# Reshaping a nanobody around a proline-rich loop

A proline, the first of two in a row, marks a loop on the target, an antibiotic biosynthesis monooxygenase from Sphingomonadaceae. That loop and its neighbouring strands and helices formed the site for a 120-residue nanobody. All structures and binding effects described here are computed predictions, however plausible, and none was measured.

Target sequence: MKIVIARAQVISDMREVFVGAAGACVAATRREPGCLAYDMYESLTEPGVFVAVEQWESEVAIDAHFLLPHTAAFLETAARCVTTPPLIEEYEASERRVR

Starting nanobody: EVQLVESGGGLVQAGGSLRLSCAASGFTFKSGEVTWYRQAPGKEREWVAAILGIGMLMYADSVKGRFTISRDNSKNTVYLQMNSLKPEDTAVYYCNVLLVVETGDREDYWGQGTQVTVSS

Predicted complex (target, then binder):
């Protein structure tokens, strides 16, 4: 199982544009084969900092996600909204445990 | 030790083209993010073009369609091809590499910059 954490800092005047595009991307991505979980959150203490937390069955599913039109559309909109390019980190999860 | 050296800047007339290079030394290929930034006098530094860690290209809206970022692994060099240059593109251009060396740890590396001046 793969976990992806993507972090972006959004220009304050572009927040509503970013959130709208992010919502559309979340809805479309949740229908993708191999997407186990996908959502985006804004930091409680750093306004404008957003984090996507994603769970994927495999790296193949992640690679397919980045080829889809809704992903490309979101990244194009995000480029107009971010102060720096997003940081995307990928992790391999060996075990999932409920505490 | 990672070092970054930018080159290819200079004076060019509006509508012209320049190709910037960022040569890395001491850099071993790892998952990382390469970004060109620019800073005009009296302005904040802004990102221009990036190669994300996943290999995807991103461009700031102000340069989309005019600038192209690329990488040549055989030369350990990243390029910024700048076409249809405008006076507004006048700035010092910087190459940045963000390396993720451990879980959650990030290291930034910057070149010293190269001046691009676009005259009308």
């Amino acid at each position: 199982m793969k976990i992806v954490i993507a972090r972006a800092q959004v220009i304050s005047d572009m927040r509503e544009v970013f959130v709208g595009a992010a919502g559309a991307c979340v809805a479309a991505t949740r229908r993708e084969p191999g997407c186990l979980a996908y959502d985006m959150y804004e930091s409680l203490t750093e306004p404008g900092v957003f984090v996507a937390v994603e769970q994927w069955e495999s790296e193949v599913a992640i690679d397919a996600h980045f080829l889809l039109p809704h992903t490309a559309a979101f990244l194009e909109t995000a480029a107009r909204c971010v102060t720096t390019p997003p940081l995307i980190e990928e992790y391999e999860a060996s075990e999932r445990r409920v505490r | 030790e990672v070092q970054l050296v930018e080159s290819g800047g200079g004076l060019v007339q509006a509508g012209g083209s320049l190709r910037l290079s960022c040569a890395a030394s001491g850099f071993t290929f790892k998952s990382g993010e390469v970004t060109w930034y620019r800073q005009a006098p009296g302005k904040e530094r802004e990102w221009v073009a990036a190669i994300l860690g996943i290999g995807m290209l991103m461009y700031a809206d102000s340069v989309k369609g005019r600038f192209t970022i690329s990488r040549d692994n055989s030369k350990n060099t990243v390029y910024l091809q700048m076409n249809s240059l405008k006076p507004e593109d006048t700035a010092v251009y910087y190459c940045n590499v963000l390396l993720v060396v451990e879980t959650g740890d990030r290291e930034d590396y910057w070149g010293q910059g190269t001046q691009v001046t676009v005259s009308s």

Residues are numbered sequentially along each chain, without an antibody numbering scheme. Each round changed the parent, meaning the best nanobody so far, and was judged against it.

## Round 1: A50L

The nanobody's Ala50, in CDR2, rested against the target's Pro85. With leucine there, the modelled interface deteriorated sharply. No reliable binding pose emerged, perhaps because a bulky hydrophobic branch crowded the rigid proline ring.

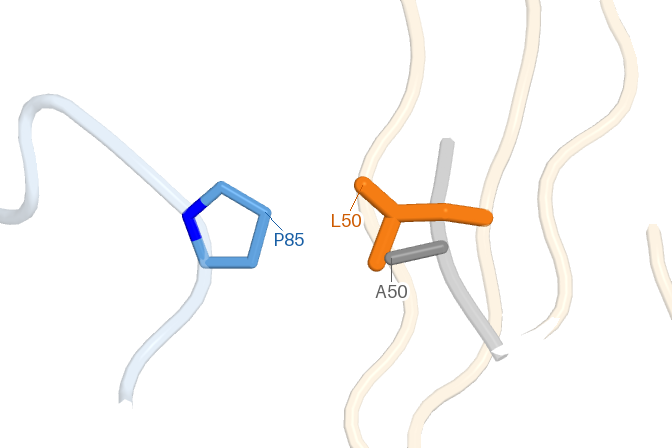
A50L beside Pro85, with the old side chain in gray, the new one in orange and the target in blue. Dashes in these pictures mark polar contacts in a single prediction; some don't hold up in repeat predictions, and the text doesn't count them.

## Round 2: I54G/R106V

Ile54 in CDR2 lay against the target's Phe66 and Ile88. Arg106 in CDR3 leaned on target Leu87 and formed a salt bridge with Glu89. The modelled interface deteriorated badly, leaving the pose uncertain. Either the lost hydrophobic bulk or the lost charge could have been responsible.

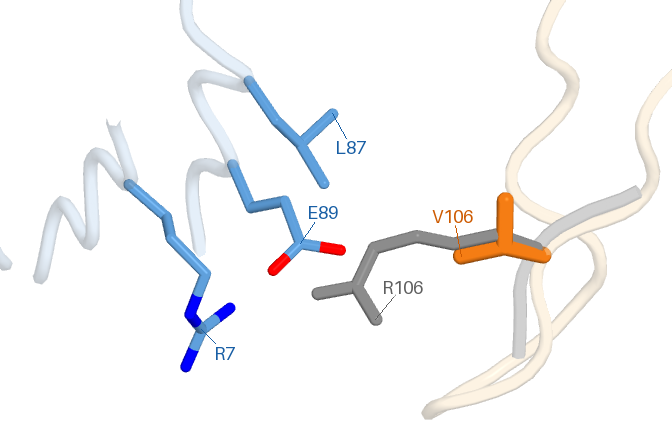
R106V laid onto the parent's pose, near target Arg7, Leu87 and Glu89.

## Round 3: L52G/M58L

Within CDR2, Leu52 grazed the target's Pro85, Pro86 and Ile88, while Met58 packed against Ala79 and Pro86. A large deterioration of the modelled interface followed, with no dependable pose. Glycine may have left a hollow, or branched leucine may have fitted poorly where flexible methionine had lain.

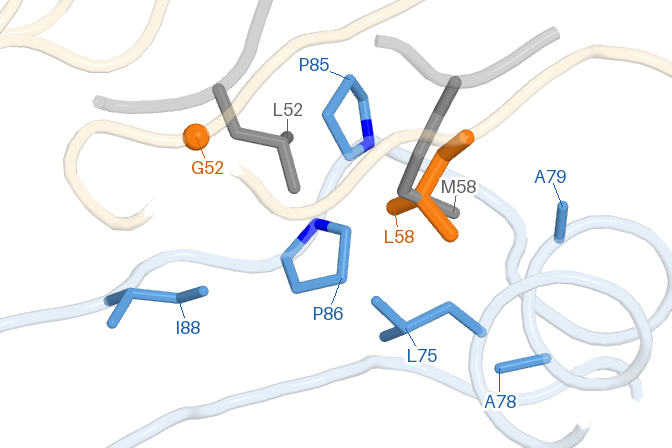
L52G/M58L near target Ala79, Pro85, Pro86 and Ile88.

## Round 4: E33A/T35F

In CDR1, Glu33 brushed the target's Pro85, Pro86 and Leu87, and Thr35 sat on Pro85. The modelled interface deteriorated severely, and the nanobody could not be placed with confidence. Crowding by the aromatic ring was plausible, although losing the glutamate may also have mattered.

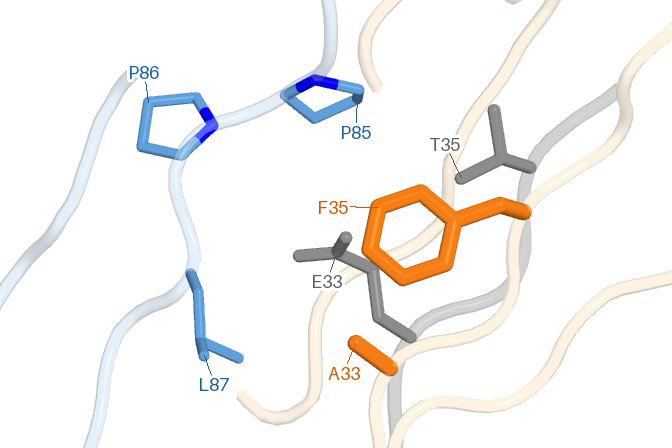
E33A/T35F beside target Pro85, Pro86 and Leu87.

## Round 5: T35R/L98Q

Thr35 contacted the target's Pro85, and Leu98 in CDR3 covered target Leu87. Together the changes made the modelled interface deteriorate greatly, and no convincing pose remained. Both brought strongly polar groups up to nonpolar surfaces, and arginine added considerable length.

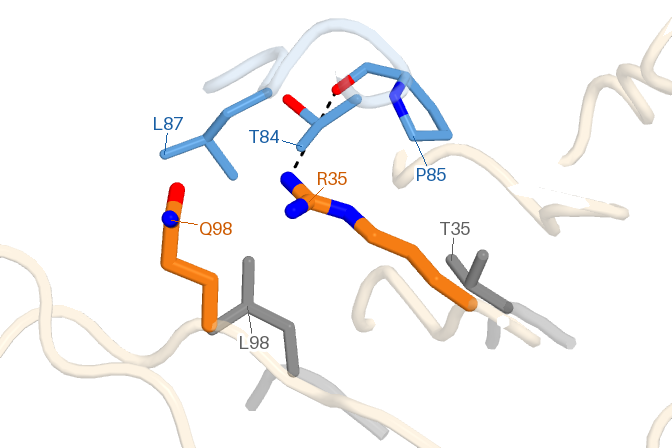
T35R/L98Q near target Thr84, Pro85 and Leu87.

## Round 6: T35G/L98V

The same nanobody residues, Thr35 on the target's Pro85 and Leu98 on its Leu87, were made smaller. The modelled interface deteriorated. Gly35 had no stable contact, Val98 only skimmed Leu87, and the nanobody's Arg106 lost its salt bridge to Glu89. Thinner packing may have loosened this side of the complex.

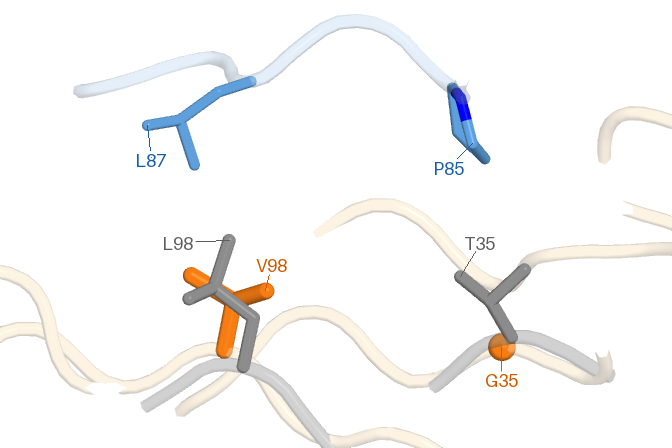
T35G/L98V beside target Pro85 and Leu87.

## Round 7: Y59Q

Tyr59 in CDR2 made only glancing contact with the target's Ala79. The modelled interface was essentially unchanged, and the parent was kept. Glutamine touched Ala79 just as lightly, suggesting that the aromatic ring had contributed little.

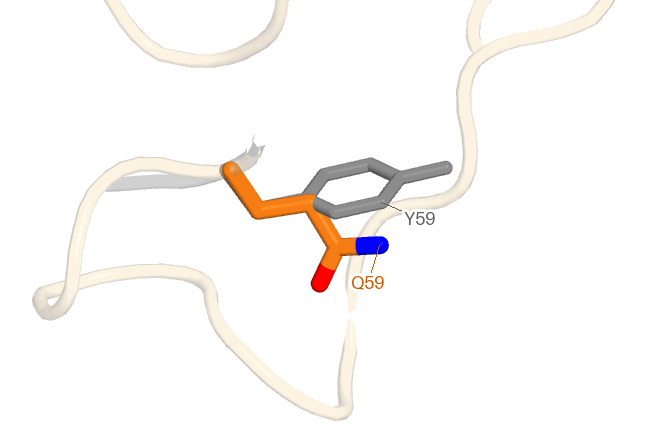
Y59Q, with no target residue close enough to be drawn.

## Round 8: R106F

Arg106 lay along the target's Leu87 and paired with its Glu89. Phenylalanine brought a steep deterioration in the modelled interface and no trustworthy pose. A ring could in principle cover leucine, but it offers no charge to a glutamate, which was the likely problem.

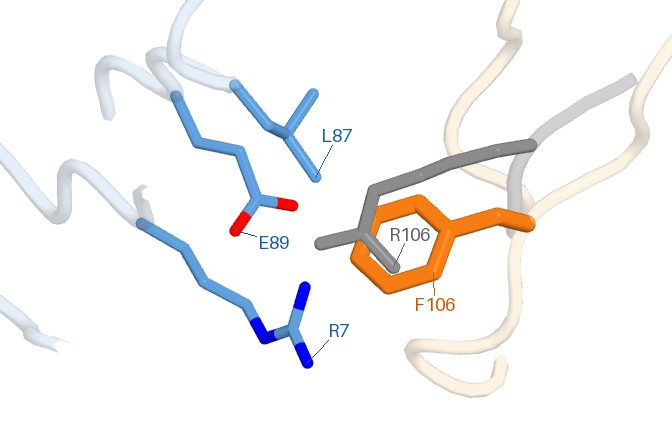
R106F near target Arg7, Leu87 and Glu89.

## Round 9: Y59I

Tyr59, at the fringe of the target's Ala79, became isoleucine. The modelled interface held steady, and the parent stayed. Ile59 also just grazed Ala79. With polar and hydrophobic replacements behaving alike, this position seemed peripheral.

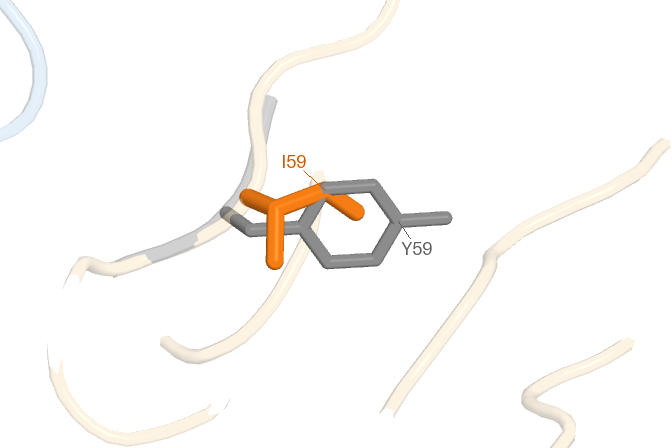
Y59I, shown without target residues because none lies near enough.

## Round 10: L52T/I54T

Leu52 lightly touched the target's Pro85, Pro86 and Ile88, and Ile54 pressed on Phe66 and Ile88. With threonine at both, the modelled interface deteriorated heavily and the pose became unreliable. The shorter, more polar pair probably covered this hydrophobic patch poorly.

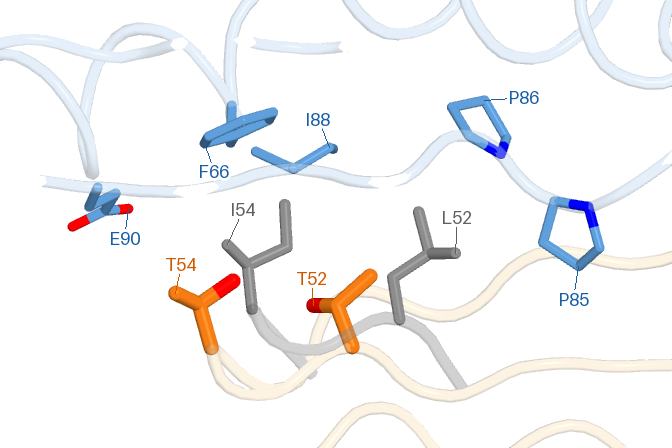
L52T/I54T near target Phe66, Pro85, Pro86 and Ile88.

## Round 11: L98Q

Leu98, which packed against the target's Leu87, was this time changed alone. The modelled interface stayed about level, so the change was not kept. Gln98 scarcely reached Leu87, but the nanobody's Glu33 now packed there and hydrogen-bonded to the backbone of target Ile88, possibly compensating. This pointed to T35R as the main trouble in round 5.

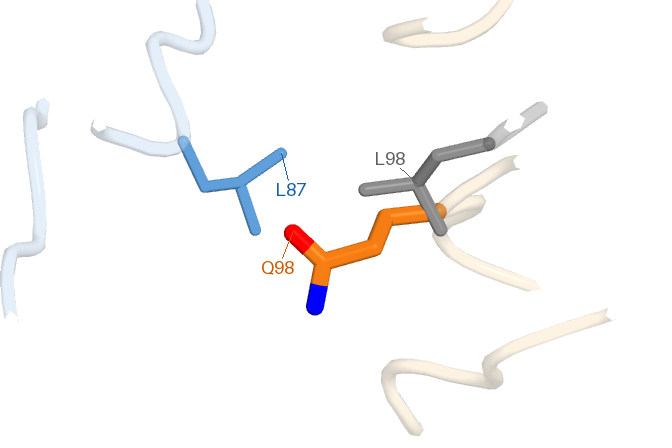
L98Q beside target Leu87.

## Round 12: M58S/T103V

Met58 spanned the target's Ala79 and Pro86, whereas Thr103 in CDR3 had no lasting target contact. The modelled interface deteriorated drastically, with no credible pose. Serine's short reach was the likelier cause, though an effect of valine on CDR3's shape could not be excluded.

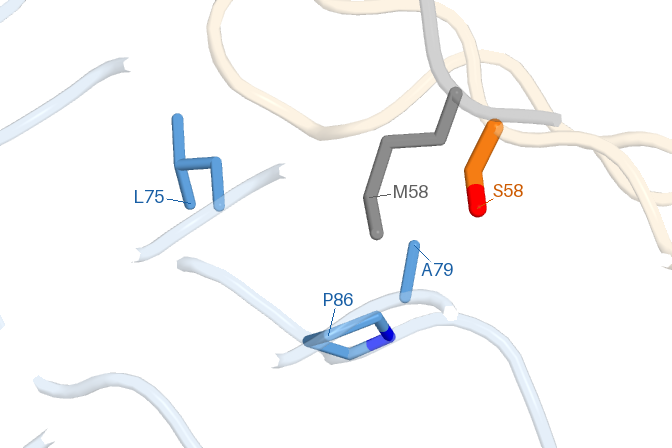
M58S near target Leu75, Ala79 and Pro86.

## Round 13: R106G

Glycine removed the Arg106 side chain, which had engaged the target's Leu87 and Glu89. Once more the modelled interface deteriorated sharply, and no pose was convincing. Together with round 8, this suggested that the position needed both reach and positive charge.

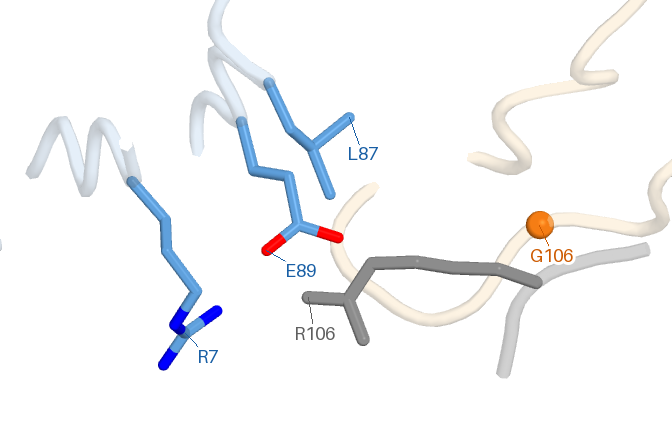
R106G laid onto the parent's pose, near target Arg7, Leu87 and Glu89.

## Round 14: I54H

Ile54 made purely nonpolar contacts with the target's Phe66 and Ile88. Histidine improved the modelled interface, and this variant became the parent. His54 gave up Ile88 but stayed on Phe66 and hydrogen-bonded to target Glu90. The nanobody's Glu33 also gained packing on Leu87 and a hydrogen bond to the Ile88 backbone. Histidine probably suited this border between aromatic and acidic residues because its ring can both pack and donate hydrogen bonds.

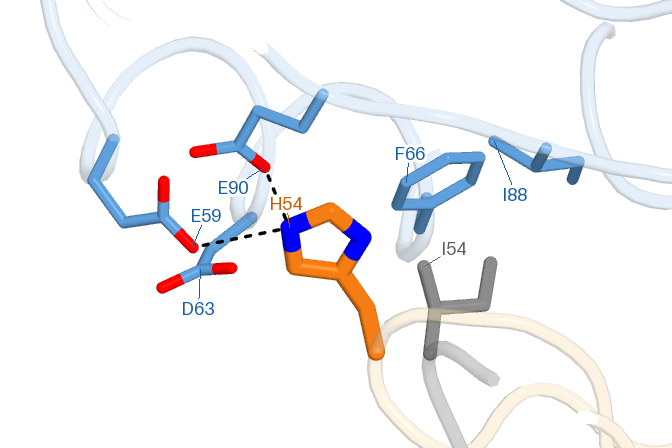
I54H among target Glu59, Asp63, Phe66, Ile88 and Glu90.

## Round 15: L52D/M56L

In the new parent, Leu52 packed against the target's Pro86 and Ile88, and Met56, also in CDR2, against Phe66 and Leu75. The outcome was a deterioration of the modelled interface. Leu56 kept methionine's partners, but Asp52 made no steady contact, and the nanobody's Glu33 lost its hold on Leu87 and Ile88. A charge facing nonpolar residues was the more likely culprit.

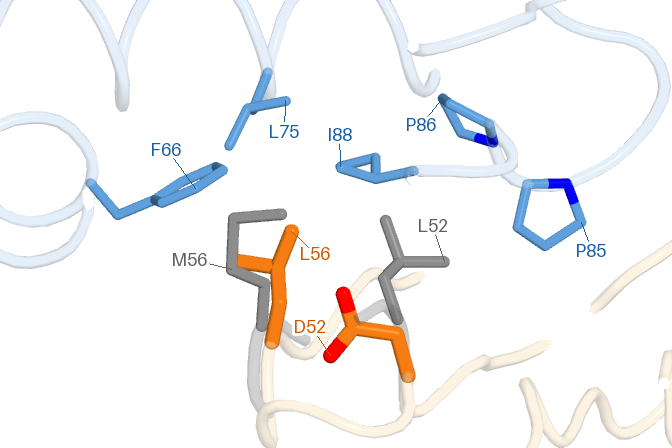
L52D/M56L near target Phe66, Leu75, Pro86 and Ile88.

## Round 16: E33Q/L52I

Glu33 lay on the target's Leu87 and bonded to the Ile88 backbone, while Leu52 contacted Pro86 and Ile88. The modelled interface improved, and both changes were carried forward. Gln33 hydrogen-bonded to the backbone at Pro86 and Ile88, and Ile52 packed on Ile88. The nanobody's His54 and Lys64 gained packing against target Glu59 and Glu76, respectively. An amide can donate as well as accept hydrogen bonds, which may suit exposed backbone, but neither change was tested alone.

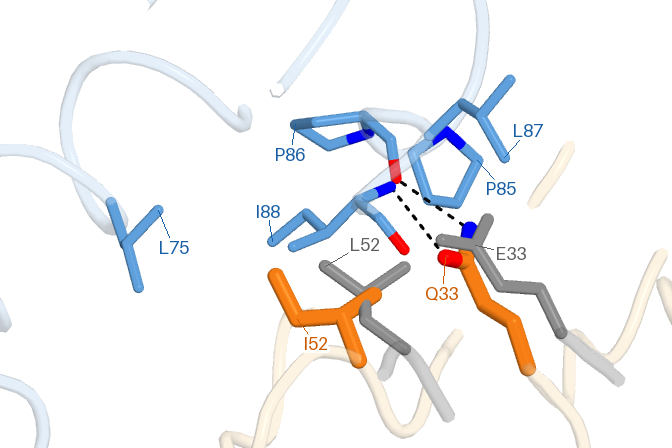
E33Q/L52I beside target Pro85, Pro86, Leu87 and Ile88.

## Round 17: M56V

Met56 reached both Phe66 and Leu75 on the target. Valine left the modelled interface much as it was, and the parent was retained. Val56 touched only Phe66, and the nanobody's His54 no longer packed on Glu59. The reach to Leu75 was apparently dispensable.

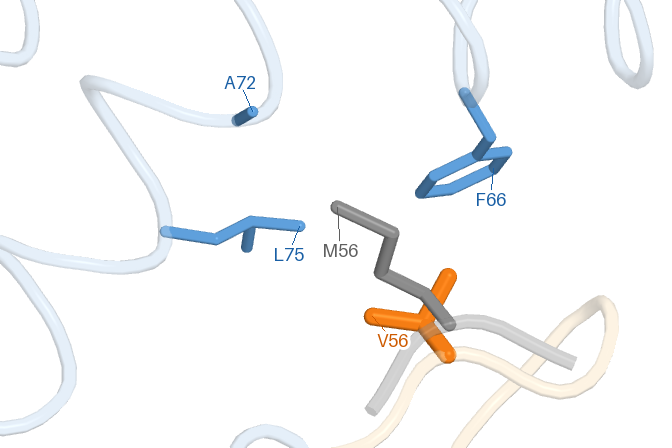
M56V near target Phe66, Ala72 and Leu75.

## Round 18: M56V/L98I

Met56, on the target's Phe66 and Leu75, was changed together with Leu98, on its Leu87. This pairing improved the modelled interface and became the parent. Val56 kept Phe66, and Ile98 kept Leu87. Elsewhere in the nanobody, Gln33 gained packing on Leu87 and Trp47 regained a hydrogen bond to the target's Val82 backbone, while His54 lost a hydrogen bond to Glu59 and Lys64 its packing on Glu76. Since M56V alone had been neutral, L98I probably supplied the gain, at least alongside Val56, perhaps by seating the target's strand more snugly.

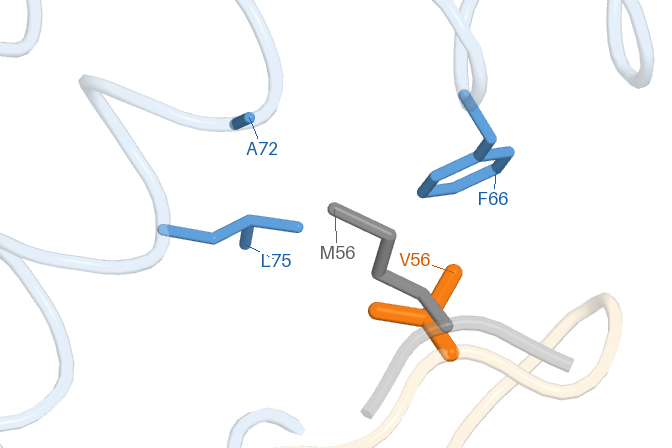
M56V, one of the two changes, near target Phe66, Ala72 and Leu75.

## Round 19: A50D/R106S

Ala50 sat on the target's Pro85, and Arg106 engaged Leu87 and Glu89. The modelled interface deteriorated greatly. Asp50 still fitted against Pro85, but Ser106 had no steady contact. The nanobody's Trp47 lost its packing and hydrogen bond with Val82, and His54 lost contact with target Ile62. Losing arginine fitted the earlier pattern, though a charge beside proline may have added to the damage.

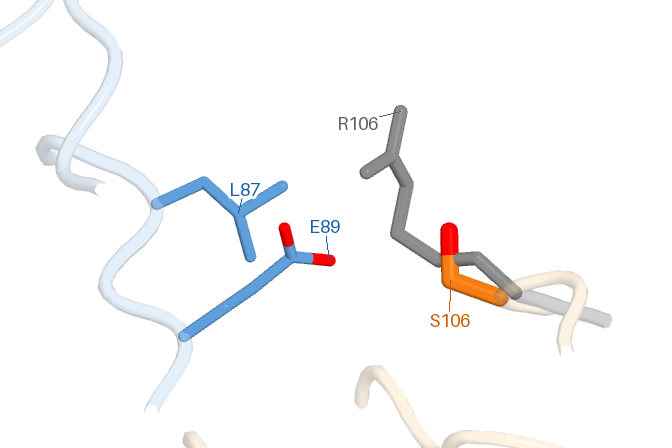
R106S beside target Leu87 and Glu89.

## The resulting nanobody

The best design came from round 18 and carried E33Q/L52I/I54H/M56V/L98I. Its modelled interface was confidently placed and greatly improved over the start.

Final nanobody: EVQLVESGGGLVQAGGSLRLSCAASGFTFKSGQVTWYRQAPGKEREWVAAIIGHGVLMYADSVKGRFTISRDNSKNTVYLQMNSLKPEDTAVYYCNVILVVETGDREDYWGQGTQVTVSS

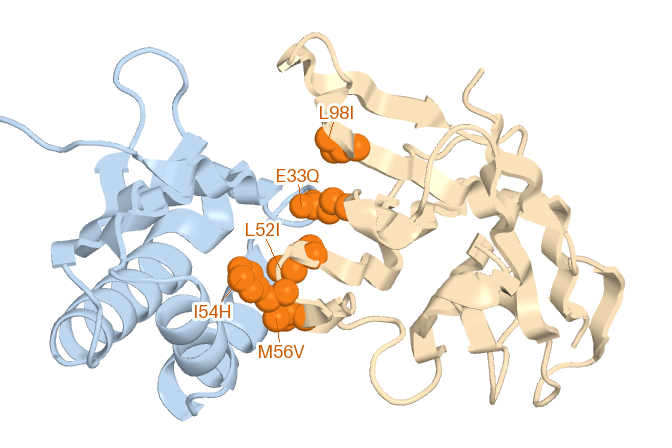
The final complex, with the target in pale blue, the nanobody in pale orange and the side chains that differ from the start as orange spheres.

## What the target wants from a binder

The predictions favored compact side chains, the nanobody's Thr35 and Ala50, against target Pro85. Around them, framework Tyr37 met target Thr84, Trp47 covered Ala79, Val82, Thr84 and Pro85, and Met58 spanned Ala79 and Pro86. Framework Asp61 touched target Arg80, and Lys64 paired with Glu76. These framework residues were never varied.

Along the target's strand, the favored nanobody residues were an amide at 33 for the Pro86 and Ile88 backbone, isoleucine at 52 and 98 for Ile88 and Leu87, and arginine at 106 for Leu87 and Glu89. Target Phe66 was suited by a hydrophobic residue at 56 and histidine at 54, which in the final model also packed on Glu59 and Ile62 and hydrogen-bonded to Asp63. Nanobody position 59 tolerated both replacements tried.

The predictions argued most clearly against replacing Arg106 or putting leucine at 50. With less certainty, because the changes came in pairs, they disfavored replacing Thr35 or Met58, small or charged residues at 52, and glycine or threonine at 54.